User: The target is the U6 snRNA-associated Sm-like protein LSm6.

Target sequence: MPSPSPSPAPDSGAEAAPAKGSPSDFLKHVIGKRVVVRLTSGIDYKGVLTCLDGYMNIALEDCAEWVGGQRRGVYGDAFVRGNNVLYITAA

Starting minibinder: PSVKEMVVRKAKEEYERLKSRLSKEDREIPEDMIEYLEEMDEGNEEEAIRFYRNFQVLINVLAN

Here is the predicted structure of the unmutated complex.
Amino acid sequence: MPSPSPSPAPDSGAEAAPAKGSPSDFLKHVIGKRVVVRLTSGIDYKGVLTCLDGYMNIALEDCAEWVGGQRRGVYGDAFVRGNNVLYITAA
Amino acid sequence: PSVKEMVVRKAKEEYERLKSRLSKEDREIPEDMIEYLEEMDEGNEEEAIRFYRNFQVLINVLAN
């Protein structure tokens, strides 16, 4: 019974470690806060911040969409690409 | 002045305006971020601008 396949090693990560903590290390301190995320399009998402990285990629829970002061929808979990984010502030 | 010098100055000004809203524990975080920004190479302008945006997010969320 041949079984010669070497298992691929788990990917050890190719990331270069920064010389100091990464921007994400600082941003962990705002995880769990309720925020307003303003997009460059003028849409606001309000919700609880569950993930935020140094490129402003964002995950929210209890997320609602607001435009012009009106709630346009309720989404639960949401993900926002950082390139669309204008700013984030406390709710 | 370089882009890095500009964003360092702006970060310090924003911190001084907002630090009274922060607990003593929370103040350490934006202070460490300013130090990180000061230590960046001046040739890393895009990274400095991006890090400054991260600083603005952090301090405005923590102070309010």
């Amino acid at each position: 019974m041949p079984s010669p396949s070497p298992s691929p090693a788990p990917d050890s990560g190719a990331e270069a470690a920064p010389a100091k903590g990464s921007p994400s290390d600082f941003l962990k301190h705002v995880i769990g806060k309720r925020v307003v995320v303003r997009l460059t399009s003028g849409i606001d998402y309000k919700g609880v911040l569950t993930c935020l990285d140094g490129y402003m990629n964002i995950a929210l829970e209890d997320c609602a969409e607001w435009v012009g002061g009106q709630r346009r929808g309720v989404y639960g979990d949401a993900f926002v690409r950082g390139n669309n984010v204008l700013y984030i502030t406390a709710a | 002045p370089s882009v890095k010098e500009m964003v360092v100055r702006k970060a310090k000004e924003e911190y001084e305006r907002l630090k009274s809203r922060l607990s003593k524990e929370d103040r350490e975080i934006p202070e460490d971020m300013i130090e990180y920004l000061e230590e960046m190479d001046e040739g890393n302008e895009e990274e400095a601008i991006r890090f400054y945006r991260n600083f603005q997010v952090l301090i405005n969320v923590l102070a309010n």

Reply: Every structure and outcome here is a computed prediction, with no experiment to confirm it.

User: What does Leu58Met + Asn64Trp do to the binder?

Reply: Predicted affinity decreases, so the starting design stays. Leu58, in binder helix 3, touches target Val30, and methionine also reaches Phe26, Leu27 and His29. Binder loop position 64 only grazes target Ala90 with either side chain. The wider contacts do not explain the loss, and neither mutation can be blamed alone.

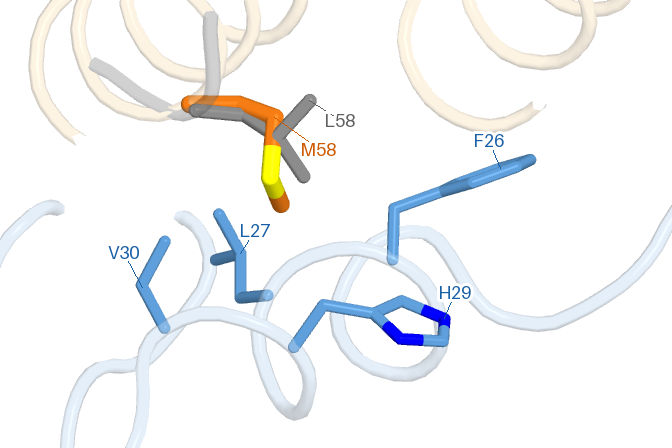
Leu58Met, with the old side chain gray, the new one orange, and target Phe26, Leu27, His29 and Val30 blue. In every panel, a dashed line is a polar contact in that particular model; the text follows the consensus of the predictions, so the two can differ.

User: How about Phe51Tyr?

Reply: It brings a large predicted loss. Phe51, in helix 3, lies against target Pro23 and Phe26, whereas the tyrosine candidate cannot be placed reliably. The added hydroxyl probably suits this nonpolar patch poorly, since burying it costs hydrogen bonds to water.

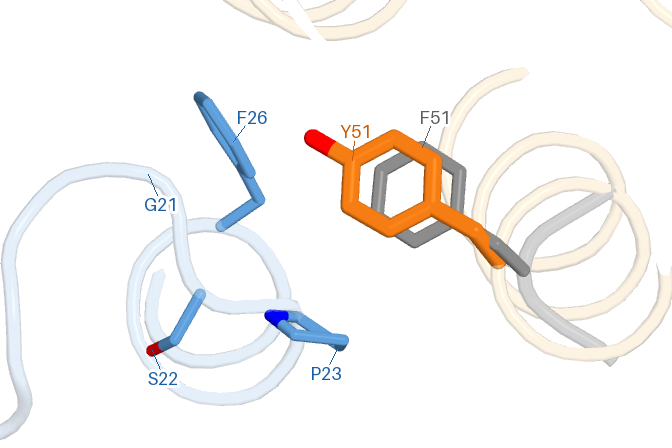
Phe51Tyr beside target Pro23 and Phe26.

User: And Leu62His?

Reply: This is predicted to destabilize the complex severely. Leu62, late in helix 3, meets target Val30, and with histidine the binding arrangement becomes uncertain. A polar ring is likely a poor substitute for leucine against valine's methyl groups.

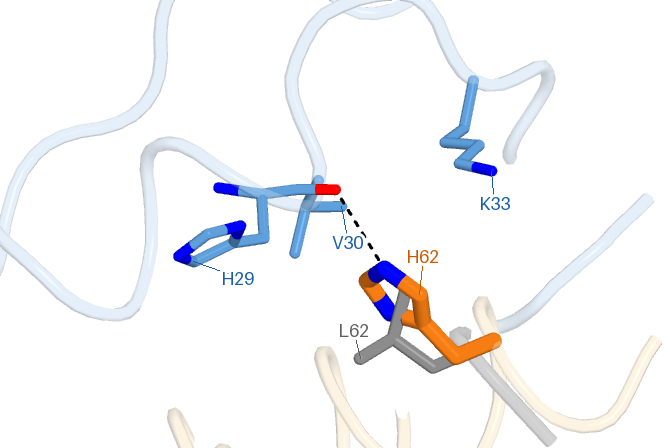
Leu62His near target His29, Val30 and Lys33.

User: What happens with Tyr36Lys + Glu39Asp?

Reply: Predicted affinity decreases sharply. In binder helix 2, Tyr36 rests against target Lys20 and Phe26, while Glu39 forms a salt bridge with that lysine. The candidate has no dependable placement. Lys36 may repel the target lysine, and the shorter aspartate may not reach it, but their effects cannot be separated.

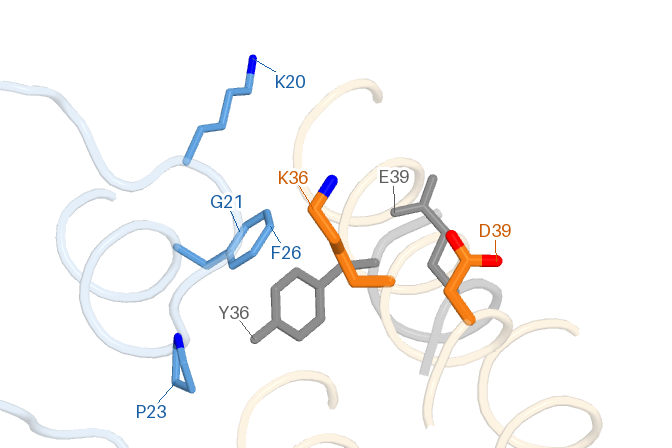
Tyr36Lys + Glu39Asp with target Lys20, Pro23 and Phe26.

User: What about Tyr15Phe + Pro30Leu?

Reply: The pair gives a predicted gain and is carried forward in the best design so far. Neither position 15 in helix 1 nor position 30 in helix 2 steadily touches the target, before or after. Elsewhere, binder Leu58 gains target Phe26 and Leu27, and binder Val61 gains target Ile88. Leucine favors helices more than proline does, so a better-settled fold is plausible, though either mutation could be responsible.

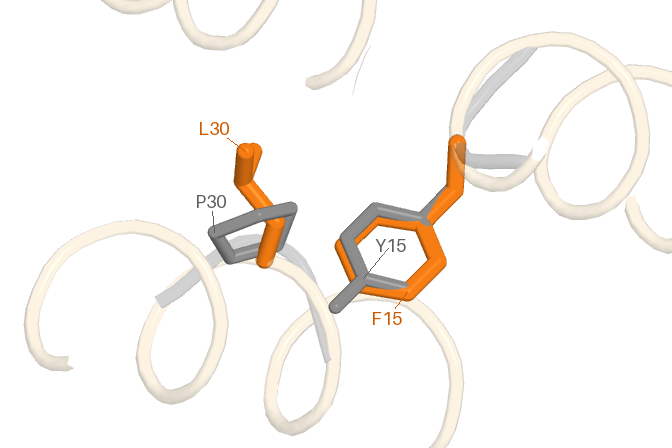
Tyr15Phe + Pro30Leu, with the old binder laid onto the new pose and no target residue near enough to draw.

User: How does Asp32Tyr fare on that background?

Reply: It is predicted to be very damaging. Asp32, in helix 2, sits against target Phe26, and no reliable complex emerges with tyrosine. Two aromatic rings can pair well, but there may be too little room here.

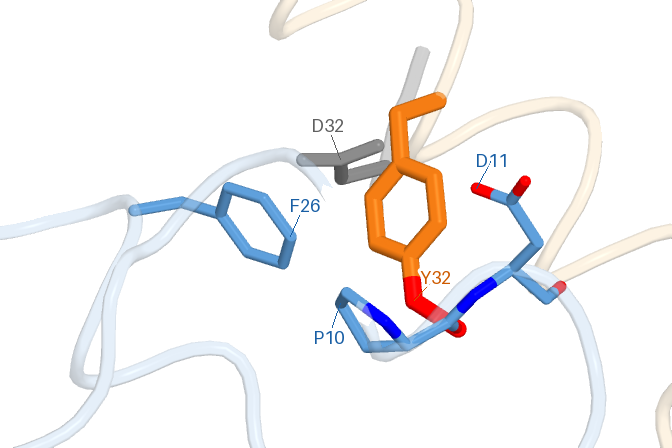
Asp32Tyr with target Pro10, Asp11 and Phe26.

User: What comes of Ile29Thr + Tyr36Phe?

Reply: The result is a predicted loss. In helix 2, threonine keeps isoleucine's contact with target His29. Binder Tyr36 now touches target Pro23 and Phe26, but phenylalanine retains only Phe26. The cost could lie in that lost contact or in threonine's smaller nonpolar surface.

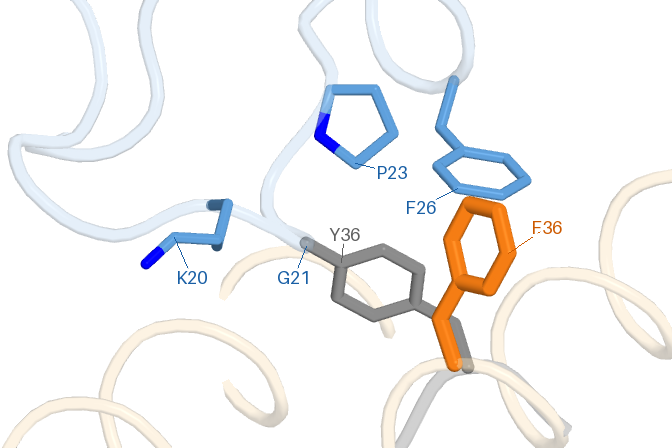
Tyr36Phe beside target Lys20, Pro23 and Phe26.

User: And Asp32Ser + Leu58Gln?

Reply: Predicted affinity decreases greatly. Binder Asp32 touches target Phe26, and binder Leu58 covers target Phe26, Leu27 and Val30; with both replaced, the binder's position is unresolved. A polar amide in that hydrophobic patch is a plausible cause, although the serine may contribute.

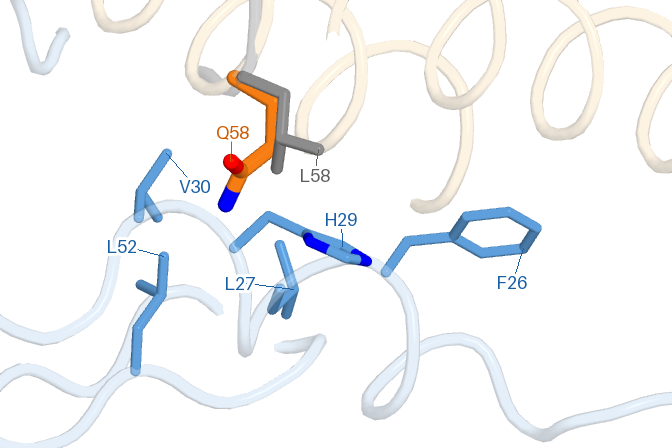
Leu58Gln laid onto the earlier design's pose, near target Phe26, Leu27 and Val30.

User: What does Val61Met do?

Reply: It is predicted to destabilize the complex strongly. In helix 3, valine and methionine both contact target Val30, Lys33, Val35, Ile88 and Thr89. However, binder Leu58 loses target Leu27, and binder Leu62 loses target Val30. The longer side chain may keep its own partners while pushing its neighbors off theirs.

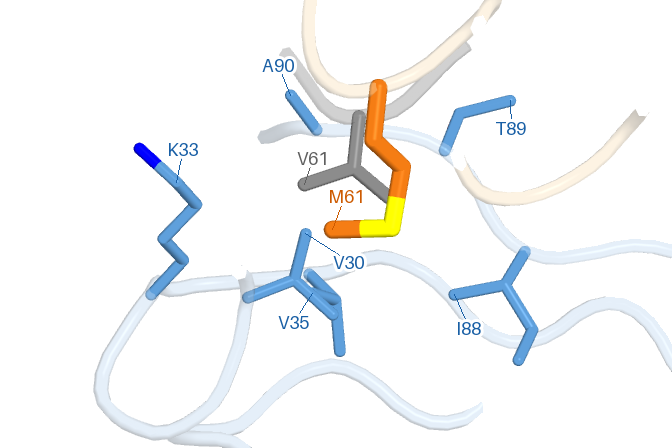
Val61Met among target Val30, Lys33, Val35, Ile88 and Thr89.

User: How about Leu62Gln?

Reply: A large predicted loss follows. Leu62 lies against target Val30 and Lys33 in the best design so far, while glutamine leaves no trustworthy pose. Together with the histidine result, this suggests that the position needs a nonpolar side chain.

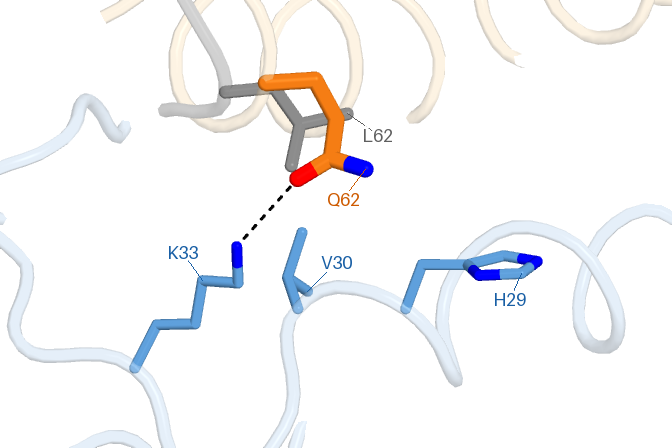
Leu62Gln near target His29, Val30 and Lys33.

User: What is the effect of Arg53Val?

Reply: It is predicted to be highly damaging. Arg53, in helix 3, leans on target Met56 and hydrogen-bonds to the backbone of target Val85. With valine, the docking is uncertain. Its short side chain cannot make that bond, which probably matters.

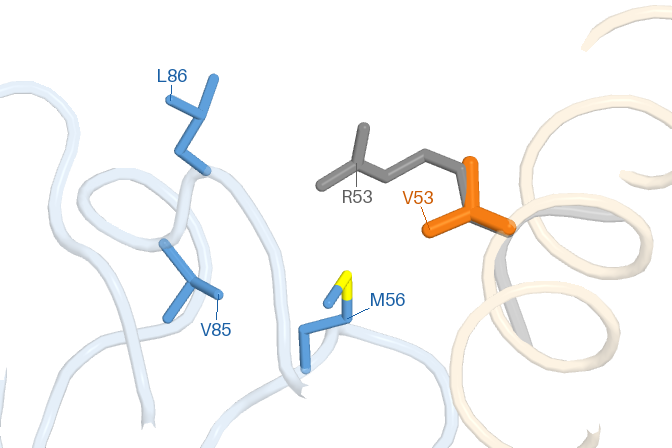
Arg53Val laid onto the earlier design's pose, with target Met56, Val85 and Leu86.

User: And Arg53Phe?

Reply: Predicted affinity decreases steeply here too, and no well-defined complex appears. Phenylalanine could in principle cover target Met56, but its ring cannot replace the hydrogen bond to target Val85. Both replacements suggest that hydrophobic surface is no substitute for arginine's reach and polar tip.

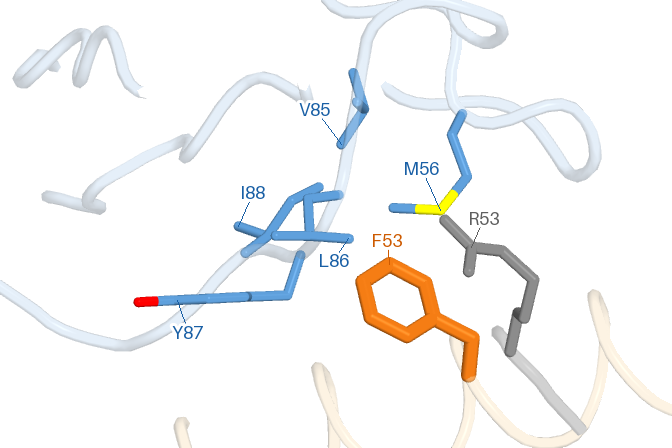
Arg53Phe with target Met56, Val85, Leu86 and Ile88.

User: What about Tyr36Glu?

Reply: It is predicted to destabilize the complex. Glutamate keeps tyrosine's contact with target Phe26 but loses Pro23. Binder Asn54 picks up that proline, while binder Leu58 loses target Leu27. Tyrosine seems to span this patch better than a smaller, charged side chain.

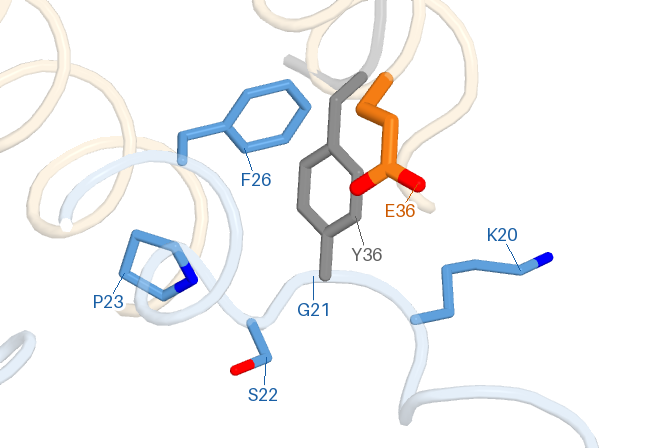
Tyr36Glu beside target Lys20, Pro23 and Phe26.

User: How does Ile29Asn fare?

Reply: The predicted loss is large. Ile29, in helix 2, rests against target His29, and the asparagine candidate has no clear binding mode. Nonpolar surface against the histidine ring probably helps, which also fits the earlier candidate containing threonine.

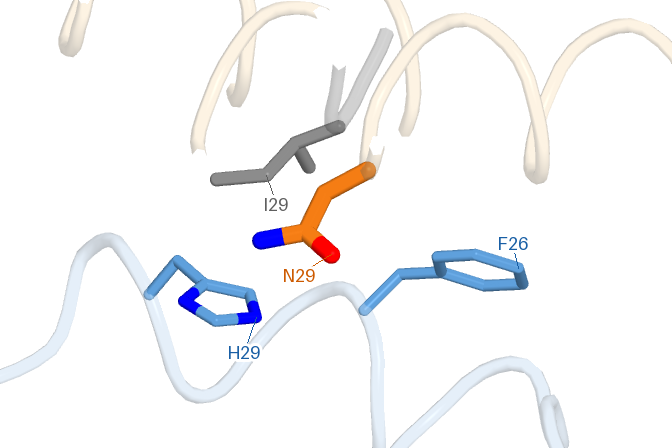
Ile29Asn near target Phe26 and His29.

User: What happens with Glu39Ile?

Reply: Predicted affinity decreases. Glu39, in helix 2, forms a salt bridge with target Lys20, whereas isoleucine makes no lasting target contact. Losing the charge pair is the likely cost.

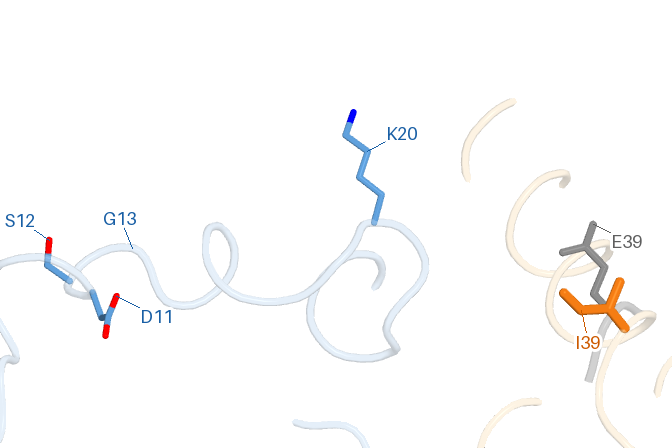
Glu39Ile with target Asp11, Ser12, Gly13 and Lys20.

User: And Asn54Met?

Reply: Predicted affinity increases, and this candidate becomes the best design so far. Asn54, in helix 3, touches target Leu27 and Gly54. Methionine keeps both and adds target Pro23, although binder Tyr36 loses target Phe26. A flexible, nonpolar side chain probably fills the space by the proline and leucine better than a short amide.

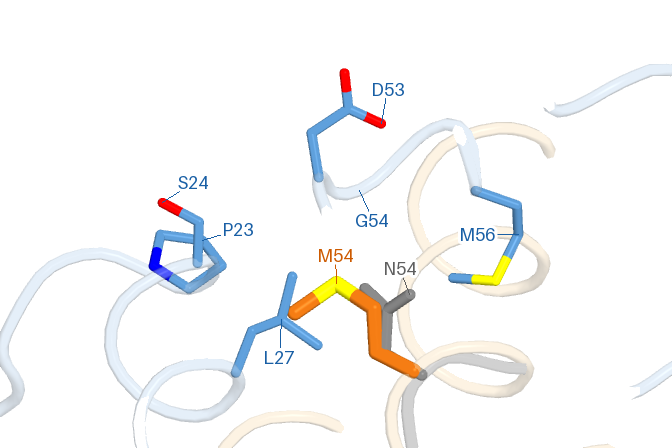
Asn54Met among target Pro23, Leu27, Gly54 and Met56.

User: What does Leu58Phe do from there?

Reply: It is predicted to be severely damaging. Phenylalanine meets target Phe26, Leu27 and Val30 just as leucine does, while binder Tyr36 loses target Pro23. These contacts hardly explain so large an effect, though the rigid ring may fit the patch awkwardly.

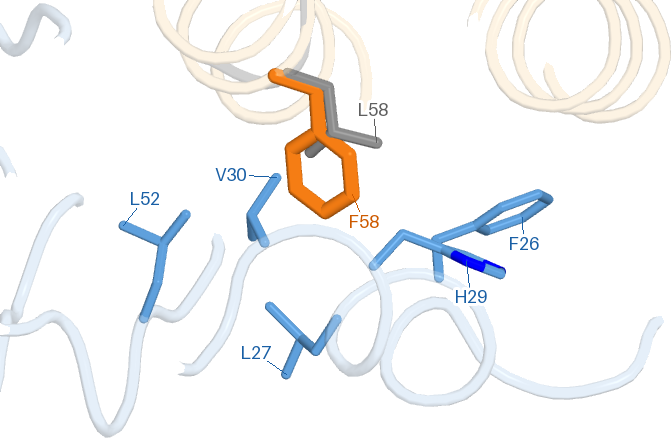
Leu58Phe beside target Phe26, Leu27 and Val30.

User: How about Ala11Met?

Reply: It is predicted to be advantageous and joins the best design so far. Position 11, in helix 1, has no persistent target contact with either side chain, but binder Tyr36 regains target Phe26. Methionine may improve the binder's internal packing and so help position helix 2.

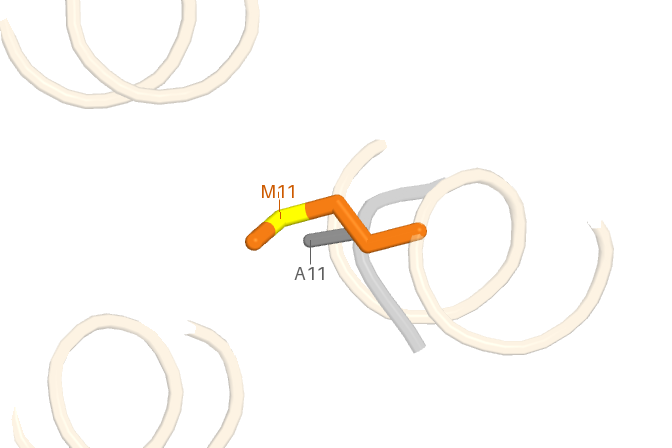
Ala11Met, with no target residue close enough to draw.

User: What comes of Leu58Tyr?

Reply: It produces a large predicted loss, so leucine stays. Tyrosine gives up target Phe26, Leu27 and Val30 and touches His29 instead. Binder Asn60 gains target Thr89, and binder Leu62 gains target His29. The bulky, polar-tipped ring apparently fails to fit the hydrophobic patch, and helix 3 may shift in response.

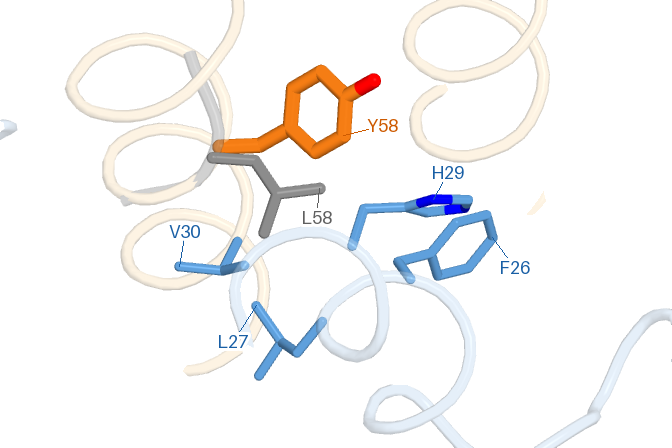
Leu58Tyr with target Phe26, Leu27, His29 and Val30.

User: Which design is best overall?

Reply: The one carrying Tyr15Phe + Pro30Leu, Asn54Met and Ala11Met, which shows a large predicted gain over the start and a confidently modelled interface.

Its sequence: PSVKEMVVRKMKEEFERLKSRLSKEDREILEDMIEYLEEMDEGNEEEAIRFYRMFQVLINVLAN

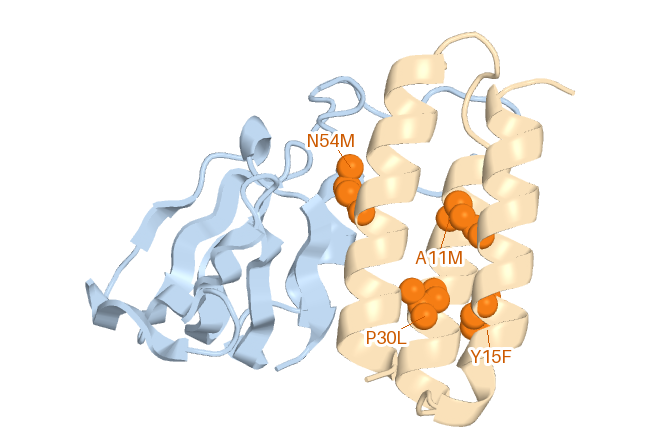
The whole final complex, with the target pale blue, the binder pale orange and the side chains that differ from the start as orange spheres.

User: What does this target want from a binder?

Reply: The predictions favor a closely fitted nonpolar face on binder helix 3. Phe51 and Met54 cover the target's Pro23, Phe26 and Leu27 patch, Leu58 and Leu62 meet target Val30, and compact Val61 reaches target Val35, Ile88 and Thr89. Binder Arg53 supplies a long hydrogen-bond donor for the backbone of target Val85. Binder Arg50 and Val57 also make contact, but no candidate varies them.

On helix 2, the predictions favor nonpolar Ile29 against target His29, with small Asp32 and aromatic Tyr36 around target Phe26. Glutamate is preferred to isoleucine at binder position 39, although its salt bridge is absent from the final interface.

They disfavor polar replacements at binder positions 29, 51 and 62, aromatic rings at 32 and 58, the longer methionine at 61, glutamate at 36 and hydrophobic substitutes for Arg53. The predicted gains come from a longer nonpolar side chain at 54 and from mutations away from the interface, which may help hold the contacting helices in place.